# Minibinder design against a bacterial four helix bundle protein

The target is a four helix bundle protein from bacteria.

Target sequence: MGYYKDLLAFKKGYELAMEIFSISKRFPAEEKYSLIDQIRRSSRSVCTNLVEAYRRRRYKDYFISKLNDCETENAETQVWLDFSNDCKYITQEEYNHLSSKNDEVGKLIWYMINNPQKFS

Starting binder sequence: MTRRDYIRVFRELRRELADLPLSAEDEALLRELEAIARRPEHSKESAFRFAELMLRLARNQRLARRVFRVIRAFRRKFPEAAERARRQ

Structure prediction before any mutation:
Amino acid sequence: MGYYKDLLAFKKGYELAMEIFSISKRFPAEEKYSLIDQIRRSSRSVCTNLVEAYRRRRYKDYFISKLNDCETENAETQVWLDFSNDCKYITQEEYNHLSSKNDEVGKLIWYMINNPQKFS
Amino acid sequence: MTRRDYIRVFRELRRELADLPLSAEDEALLRELEAIARRPEHSKESAFRFAELMLRLARNQRLARRVFRVIRAFRRKFPEAAERARRQ
Repeated sequence: MGYYKDLLAFKKGYELAMEIFSISKRFPAEEKYSLIDQIRRSSRSVCTNLVEAYRRRRYKDYFISKLNDCETENAETQVWLDFSNDCKYITQEEYNHLSSKNDEVGKLIWYMINNPQKFS
Repeated sequence: MTRRDYIRVFRELRRELADLPLSAEDEALLRELEAIARRPEHSKESAFRFAELMLRLARNQRLARRVFRVIRAFRRKFPEAAERARRQ
């Protein structure tokens, strides 16, 4: 049960999701059911899909399928970060920081997809 | 993004997906994307909705890599269109 919490991709993904939650609190209220909702959902979905992948990792096809879902949500989070920056809801420094963390998560997911034997 | 840019993105998306079987749900998303692209005016809300629908389409694993290829090719234009509309 605690094994997924030791997974580096989960630790980094969770940290990012919490940073996005915190920073999105200052986004305009008009975005509550649009950009705010979407960026929080996508960044959190990376975490939940990682847990699902990890818990059923013995089934290789299922493991890879859930990691592909993680990759999609990770890429979606980057699209919403781009929107957040261009709309001026975050500073360039915040954008660079969050994008760097999101890229790190993406690389960890990629590693898991390409090295599934190390997680079984 | 201008109307011309939205139409170009949509046409590239159809080209990228031309050889794949599409569900009724995928086709409905594509019809809505085309409708947005062909509007005479585009706003921040249009840019967001267009991106949202493309991302919904990308949740289909068979389509995801093709859809993201299009998104990456045109990514900076989506936020620029929203910013341009807000300045008006």

All structures and binding effects described here are computed predictions, and none is an experimental finding.

## The aromatic patch and the edge of helix 4

Applied to the starting design, F48H is predicted to strongly disfavor binding. Phe48, on the binder's helix 3, lies against the target's Ser34, Leu35, Trp80 and Phe83, whereas the histidine candidate cannot be placed on the target with confidence. This largely hydrophobic patch probably suits a phenyl ring much better than a smaller, polar imidazole.

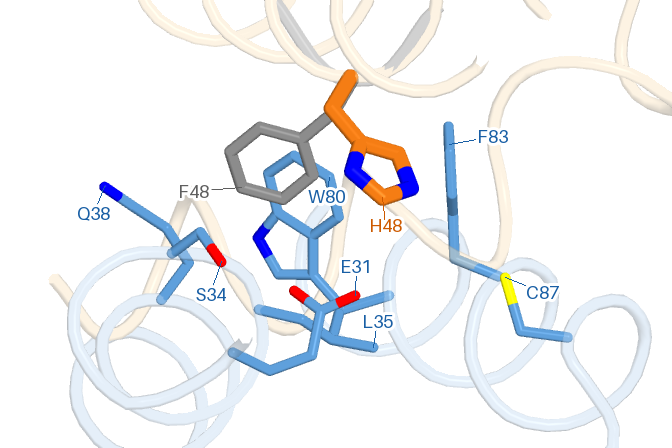
F48H near the target's Leu35, Trp80 and Phe83, with the variant laid onto the earlier pose, the old side chain in gray, the new one in orange and target residues in blue. Dashes in these pictures mark polar contacts in a single prediction; the discussion ignores those that don't recur across predictions.

For predicted binding to the target, R65N is about neutral. Arg65, on the binder's helix 4, only grazes the target's Glu71, and asparagine makes no lasting contact. The positive charge seems dispensable at this stage, and the starting design is kept.

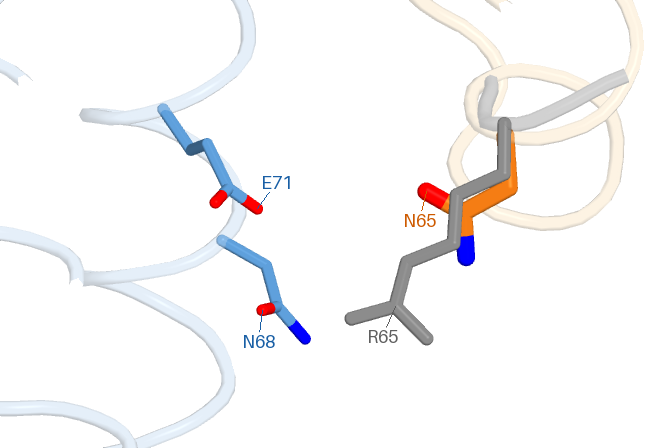
R65N with the target's Asn68 and Glu71.

R65L, at the same position, greatly weakens modelled binding to the target, and no reliable pose emerges. Losing the slight touch on the target's Glu71 cannot explain this, since asparagine loses it too. The position may need a polar side chain, with or without a charge.

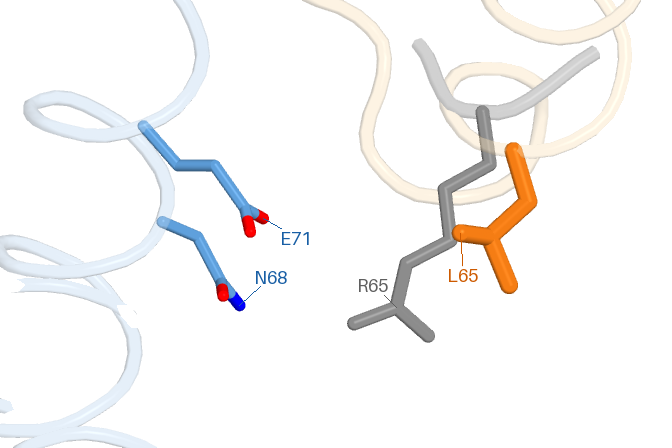
R65L with the target's Asn68 and Glu71.

With F68L, predicted binding goes up. Phe68, on the binder's helix 4, rests on the target's Thr72 and Ala75, while leucine only brushes those residues and Glu71. Elsewhere, the binder's Arg72 gains a salt bridge with the target's Glu71, and the binder's Arg75 settles against the target's Gln78. The smaller side chain may let the helix seat itself in a way that serves its neighbors. This candidate becomes the best design so far.

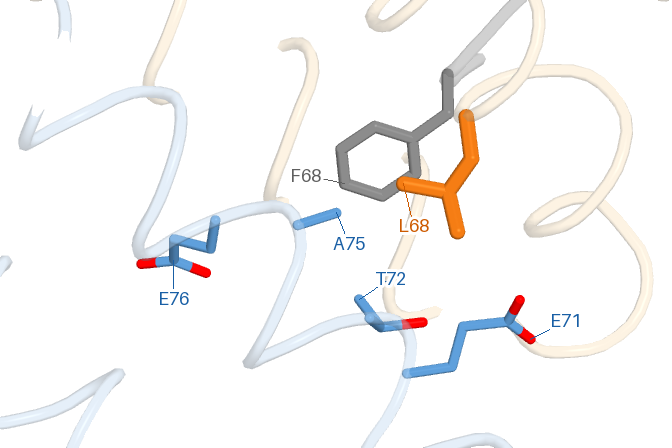
F68L with the target's Glu71, Thr72, Ala75 and Glu76.

The binder bearing L68I is expected to engage the target less tightly than the best design so far does. Isoleucine packs against the target's Thr72 and Ala75 more firmly than leucine, so the contacts do not explain the loss. Isoleucine branches at the beta carbon, close to the backbone, which may sit less well in this helix. Leu68 stays.

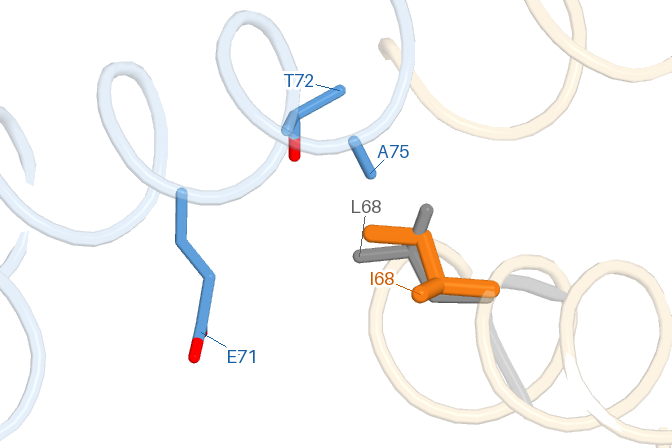
L68I with the target's Glu71, Thr72 and Ala75.

## The connecting loop and the face of helix 3

Applied to the best design so far, Q61L strongly disfavors computed binding. Gln61, in the loop between the binder's helices 3 and 4, hydrogen-bonds to the target's Ser65, including its backbone, and to Asp69. Leucine has no polar group to do this and finds no stable contact.

The pose also shifts. The binder's Arg62 pairs with the target's Asp69, and the binder's Leu68 and Ile71 pack on the target's Ala75 and Val79, respectively, but the arginine contacts gained with F68L disappear. The glutamine amide appears to hold this end of the binder in register.

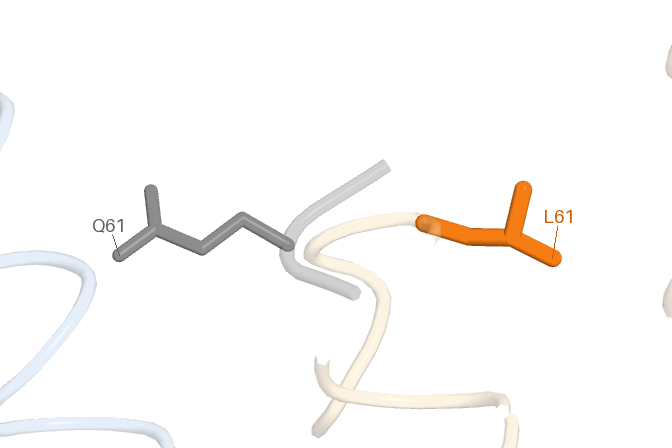
Q61L, with the old binder laid onto the new pose and no target residue close enough to be drawn.

For binding to the target, L55K is predicted to be highly detrimental. Leu55, on the binder's helix 3, nestles against the target's Glu76, Val79 and Trp80, and the lysine candidate has no dependable pose. Although the glutamate offers a possible partner, placing a charge against valine and tryptophan probably costs more than any pairing could return.

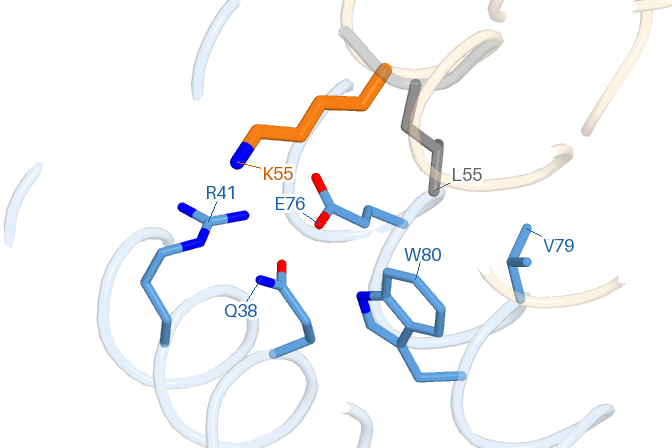
L55K with the target's Glu76, Val79 and Trp80.

R59D weakens predicted binding to the target. Arg59, on the binder's helix 3, forms a salt bridge with the target's Glu76 while lying close to the like charge of the target's Arg41. Aspartate gives up the bridge and makes only glancing contact with the target's Thr72. The bridge seems to be worth more than relief from the nearby positive charge.

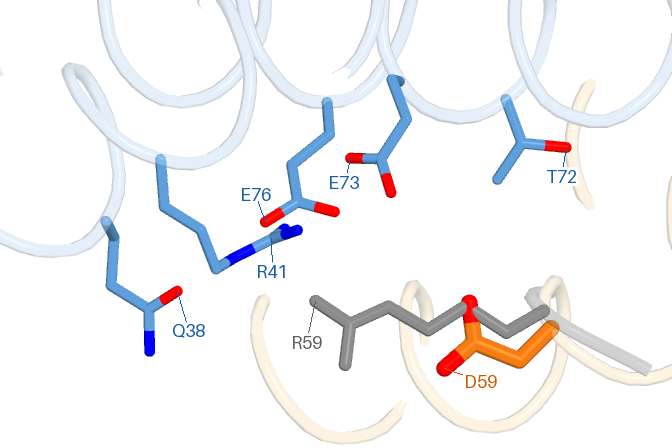
R59D with the target's Arg41, Thr72 and Glu76.

## The loop after helix 4

With R75L, modelled binding goes down. The binder's Arg75, in the loop after helix 4, lies along the target's Gln78 and Asp82 and forms a salt bridge with the aspartate. Leucine turns to the target's Val79 and Phe83 instead, and new packing appears between the binder's Leu68 and the target's Ala75, and between the binder's Phe78 and the target's Asp86.

Meanwhile, the binder's Ala51 loses the target's Trp80, and the binder's Arg72 loses its bridge to the target's Glu71. The added packing apparently does not repay what is given up along this acidic edge.

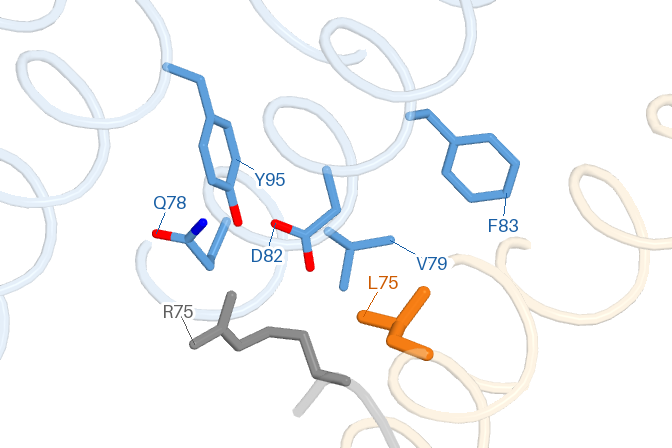
R75L with the target's Gln78, Val79, Asp82 and Phe83.

## Side-chain shape and charge on helices 3 and 4

The binder bearing R59L is predicted to engage the target far less tightly than the best design so far does. Leucine abandons the salt bridge with the target's Glu76 and makes no persistent contact of its own. The binder's Glu52 also loses its hydrogen bond to the target's Gln38, although the binder's Leu68 gains packing on the target's Thr72. Both replacements of Arg59 remove the bridge, and leucine may fare worse than aspartate because it is also nonpolar in charged surroundings.

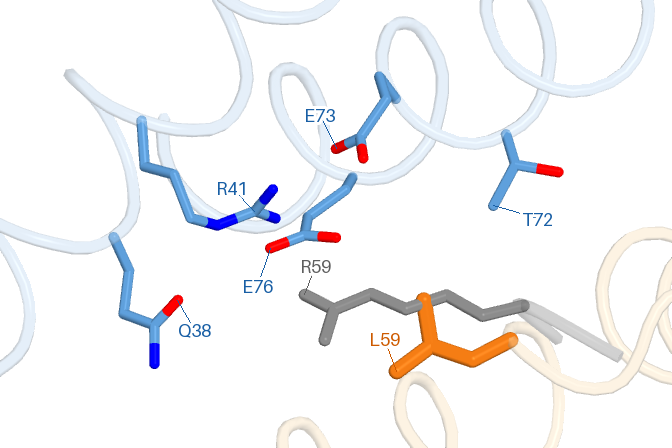
R59L with the target's Gln38, Arg41 and Glu76.

Applied to the best design so far, A51V is expected to disfavor binding sharply. Ala51, on the binder's helix 3, presses its methyl group against the target's Trp80 and Phe83. Valine keeps Trp80 but exchanges Phe83 for the target's Val79. The helix probably approaches these rings too closely to accommodate a larger, branched side chain.

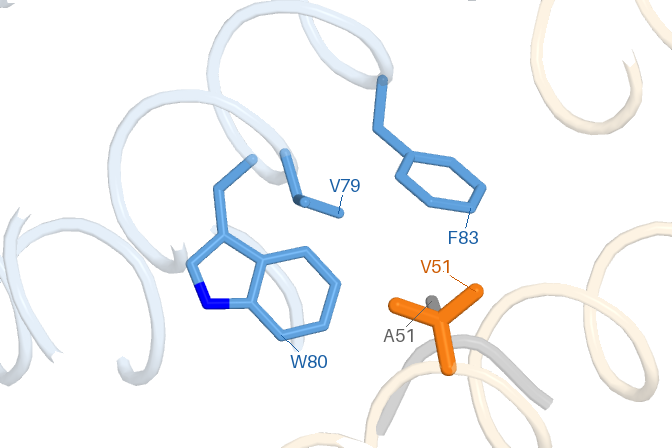
A51V with the target's Val79, Trp80 and Phe83.

For computed binding to the target, L68V is very detrimental. The binder's Leu68 lightly touches the target's Glu71, Thr72 and Ala75, and valine keeps faint contact only with Thr72 and Ala75. So small a difference hardly explains so large a loss. Valine shares isoleucine's beta branch and is shorter still, which suggests that the position depends on leucine's shape and its greater helix propensity.

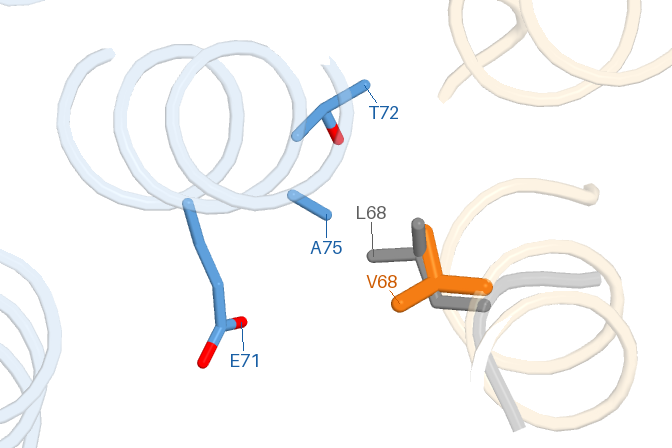
L68V with the target's Glu71, Thr72 and Ala75.

L55D severely weakens predicted binding to the target. The packing of the binder's Leu55 on the target's Glu76, Val79 and Trp80 gives way to a complex with no trustworthy pose. Aspartate would bring a negative charge up to both a glutamate and a nonpolar surface. Since lysine also does badly, the likely requirement is hydrophobic packing, which neither charge supplies.

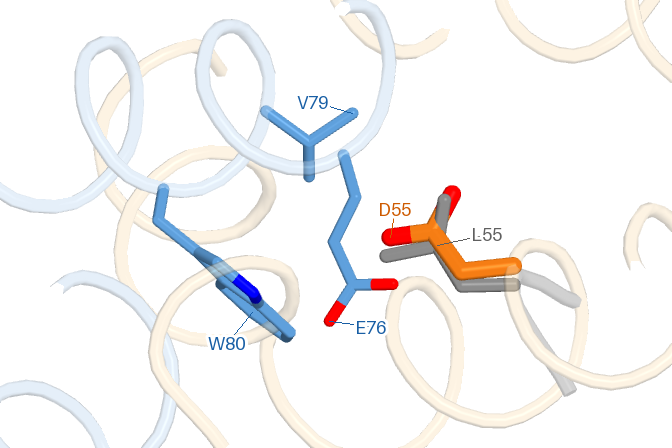
L55D laid onto the earlier pose, with the target's Glu76, Val79 and Trp80.

With A64M, modelled binding rises. Ala64, on the binder's helix 4, scarcely reaches the target's Thr72. Methionine extends to lie against the target's Asn68 and Glu71, and the binder's Leu68 now packs on that glutamate too. A long, flexible side chain can cover the carbon portions of polar residues, which plausibly accounts for the gain. This candidate, carrying F68L and A64M, becomes the best design so far.

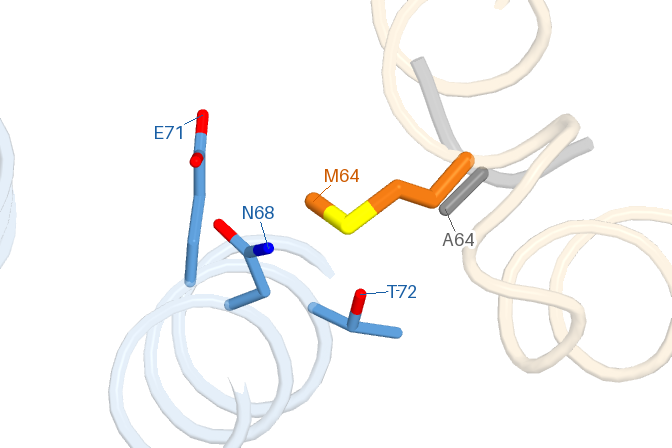
A64M with the target's Asn68, Glu71 and Thr72.

The binder bearing E45A is predicted to engage the target about as tightly as the best design so far does. Neither glutamate nor alanine at this position on the binder's helix 3 keeps any contact with the target, so the charge appears to matter little. The replacement is not carried forward.

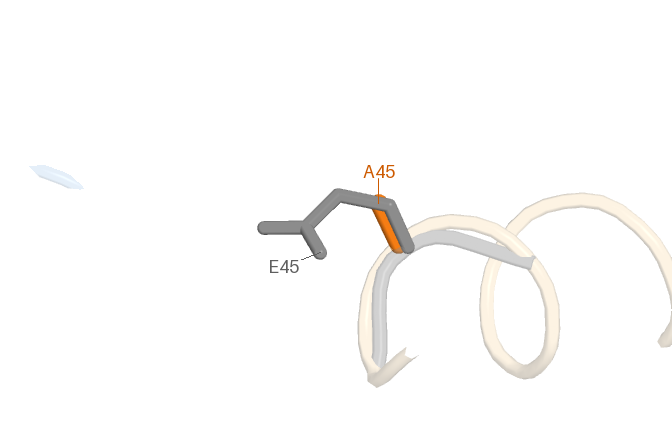
E45A, with no target residue close enough to be drawn.

Applied to the best design so far, L63Q heavily disfavors predicted binding and leaves the pose uncertain. Leu63, on the binder's helix 4, has no regular contact with the target, so the interface does not explain the result. The leucine may support the binder's own fold in a way that polar glutamine cannot.

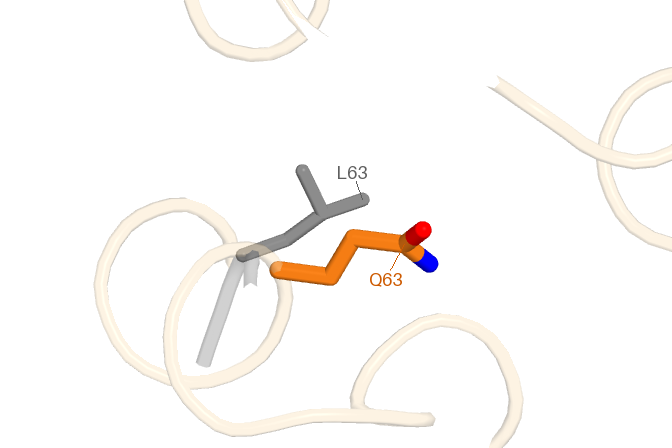
L63Q, with no target residue near enough to appear.

## Helix 3 and the surroundings of the aromatic patch

For binding to the target, K44Y is predicted to be beneficial. In the best design so far, Lys44 on the binder's helix 3 forms salt bridges with the target's Glu30 and Glu31, hydrogen-bonds to its Tyr89 and packs on its Cys87. Tyrosine gives up the bridges and the Tyr89 bond, but hydrogen-bonds to the target's Glu31 and lies against Glu31, Phe83 and Cys87.

The ring seems to extend the hydrophobic interface while the hydroxyl keeps a polar link, a combination that may outweigh salt bridges open to water. With K44Y added to F68L and A64M, this candidate becomes the best design so far.

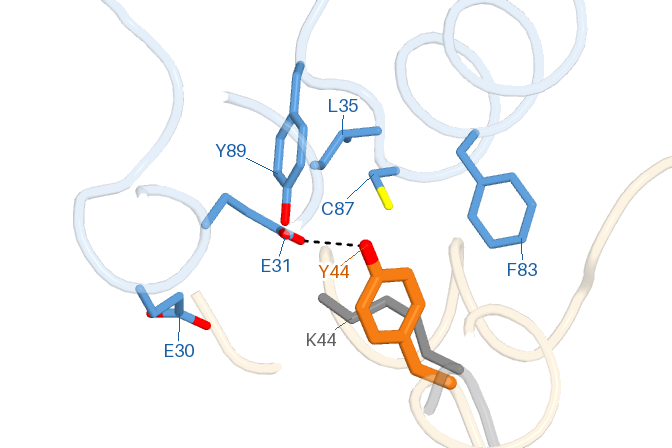
K44Y with the target's Glu30, Glu31, Phe83, Cys87 and Tyr89.

A51V, now made alongside Tyr44 and Met64 in the binder, greatly weakens computed binding to the target. This time valine keeps both of alanine's partners, the target's Trp80 and Phe83, but distant contacts move. The binder's Gln61 loses its hydrogen bonds to the target's Ser65 and packs on the target's Asn68, while the binder's Met64 slides from that asparagine to the target's Thr72.

The binder's Arg75 gains a salt bridge with the target's Asp86, without rescuing the candidate. A large loss in both backgrounds supports the idea that extra bulk at position 51 disturbs how the binder sits.

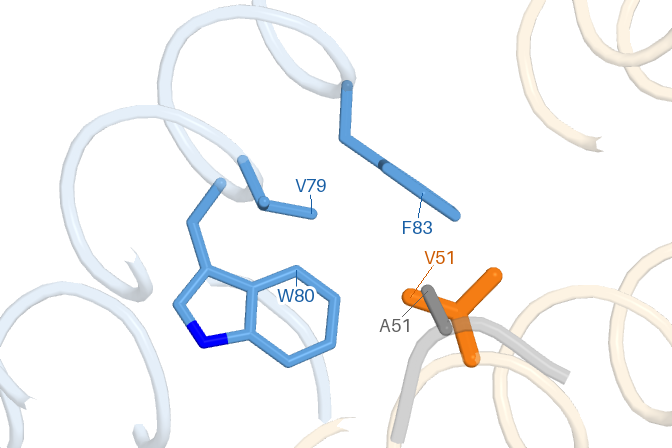
A51V with the target's Val79, Trp80 and Phe83.

With E52N, predicted binding falls. Glu52, on the binder's helix 3, hydrogen-bonds to the target's Gln38, whereas asparagine only skims the target's Gln38 and Trp80. The shorter, uncharged side chain probably lacks the reach to keep that bond, and Glu52 is retained.

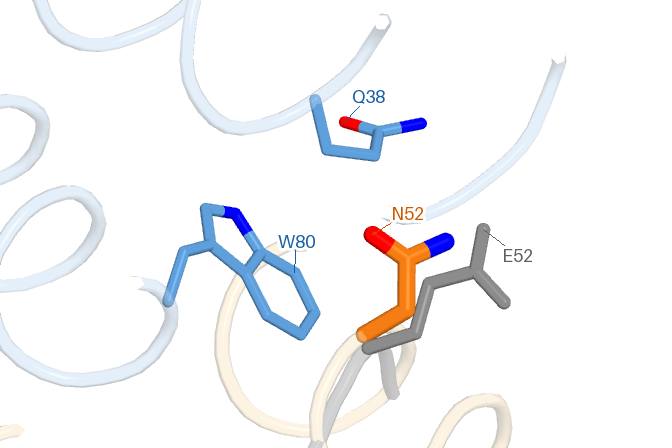
E52N with the target's Gln38 and Trp80.

## What the target wants from a binder

The best design overall carries K44Y, A64M and F68L. It is predicted to bind far better than the starting design, and its interface is modelled with confidence.

Final binder sequence: MTRRDYIRVFRELRRELADLPLSAEDEALLRELEAIARRPEHSYESAFRFAELMLRLARNQRLMRRVLRVIRAFRRKFPEAAERARRQ

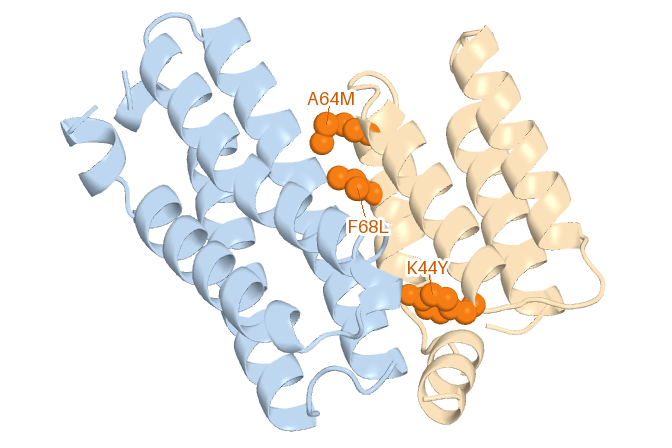
The whole final complex, with the target in pale blue, the binder in pale orange and the side chains that differ from the start as orange spheres.

The predictions favor a hydrophobic face on the binder's helix 3 covering the target's Leu35, Val79, Trp80 and Phe83. On that face, Phe48 supplies a nonpolar ring, Leu55 an aliphatic side chain, and Ala51 a small one where space seems tight. The binder's Ala47, which was not varied, also rests on the target's Phe83. At the rim, the binder's Tyr44 is preferred to lysine and combines ring packing with a hydrogen bond to the target's Glu31.

Around this center, the models favor long polar side chains. The binder's Glu52 reaches the target's Gln38, and the binder's Gln61 bonds to the target's Ser65 and Asp69. The binder's Arg59 and Arg75 pair with the target's Glu76 and Asp82, respectively, and Arg75 also hydrogen-bonds to the target's Tyr95 in the final complex.

On the binder's helix 4, the preference is for methionine at 64 and leucine at 68, both against the target's Glu71. The binder's Arg65 and Arg72 form salt bridges with that glutamate in the final design, although asparagine was tolerated at 65 in the starting design.

The predictions argue against histidine at binder position 48, a charge at 55, beta-branched residues at 51 or 68, and asparagine at 52. They also disfavor aspartate at 59 and leucine in place of the polar residues at 59, 61, 65 or 75. Away from the contacts, binder position 45 tolerates alanine, but position 63 is best kept hydrophobic.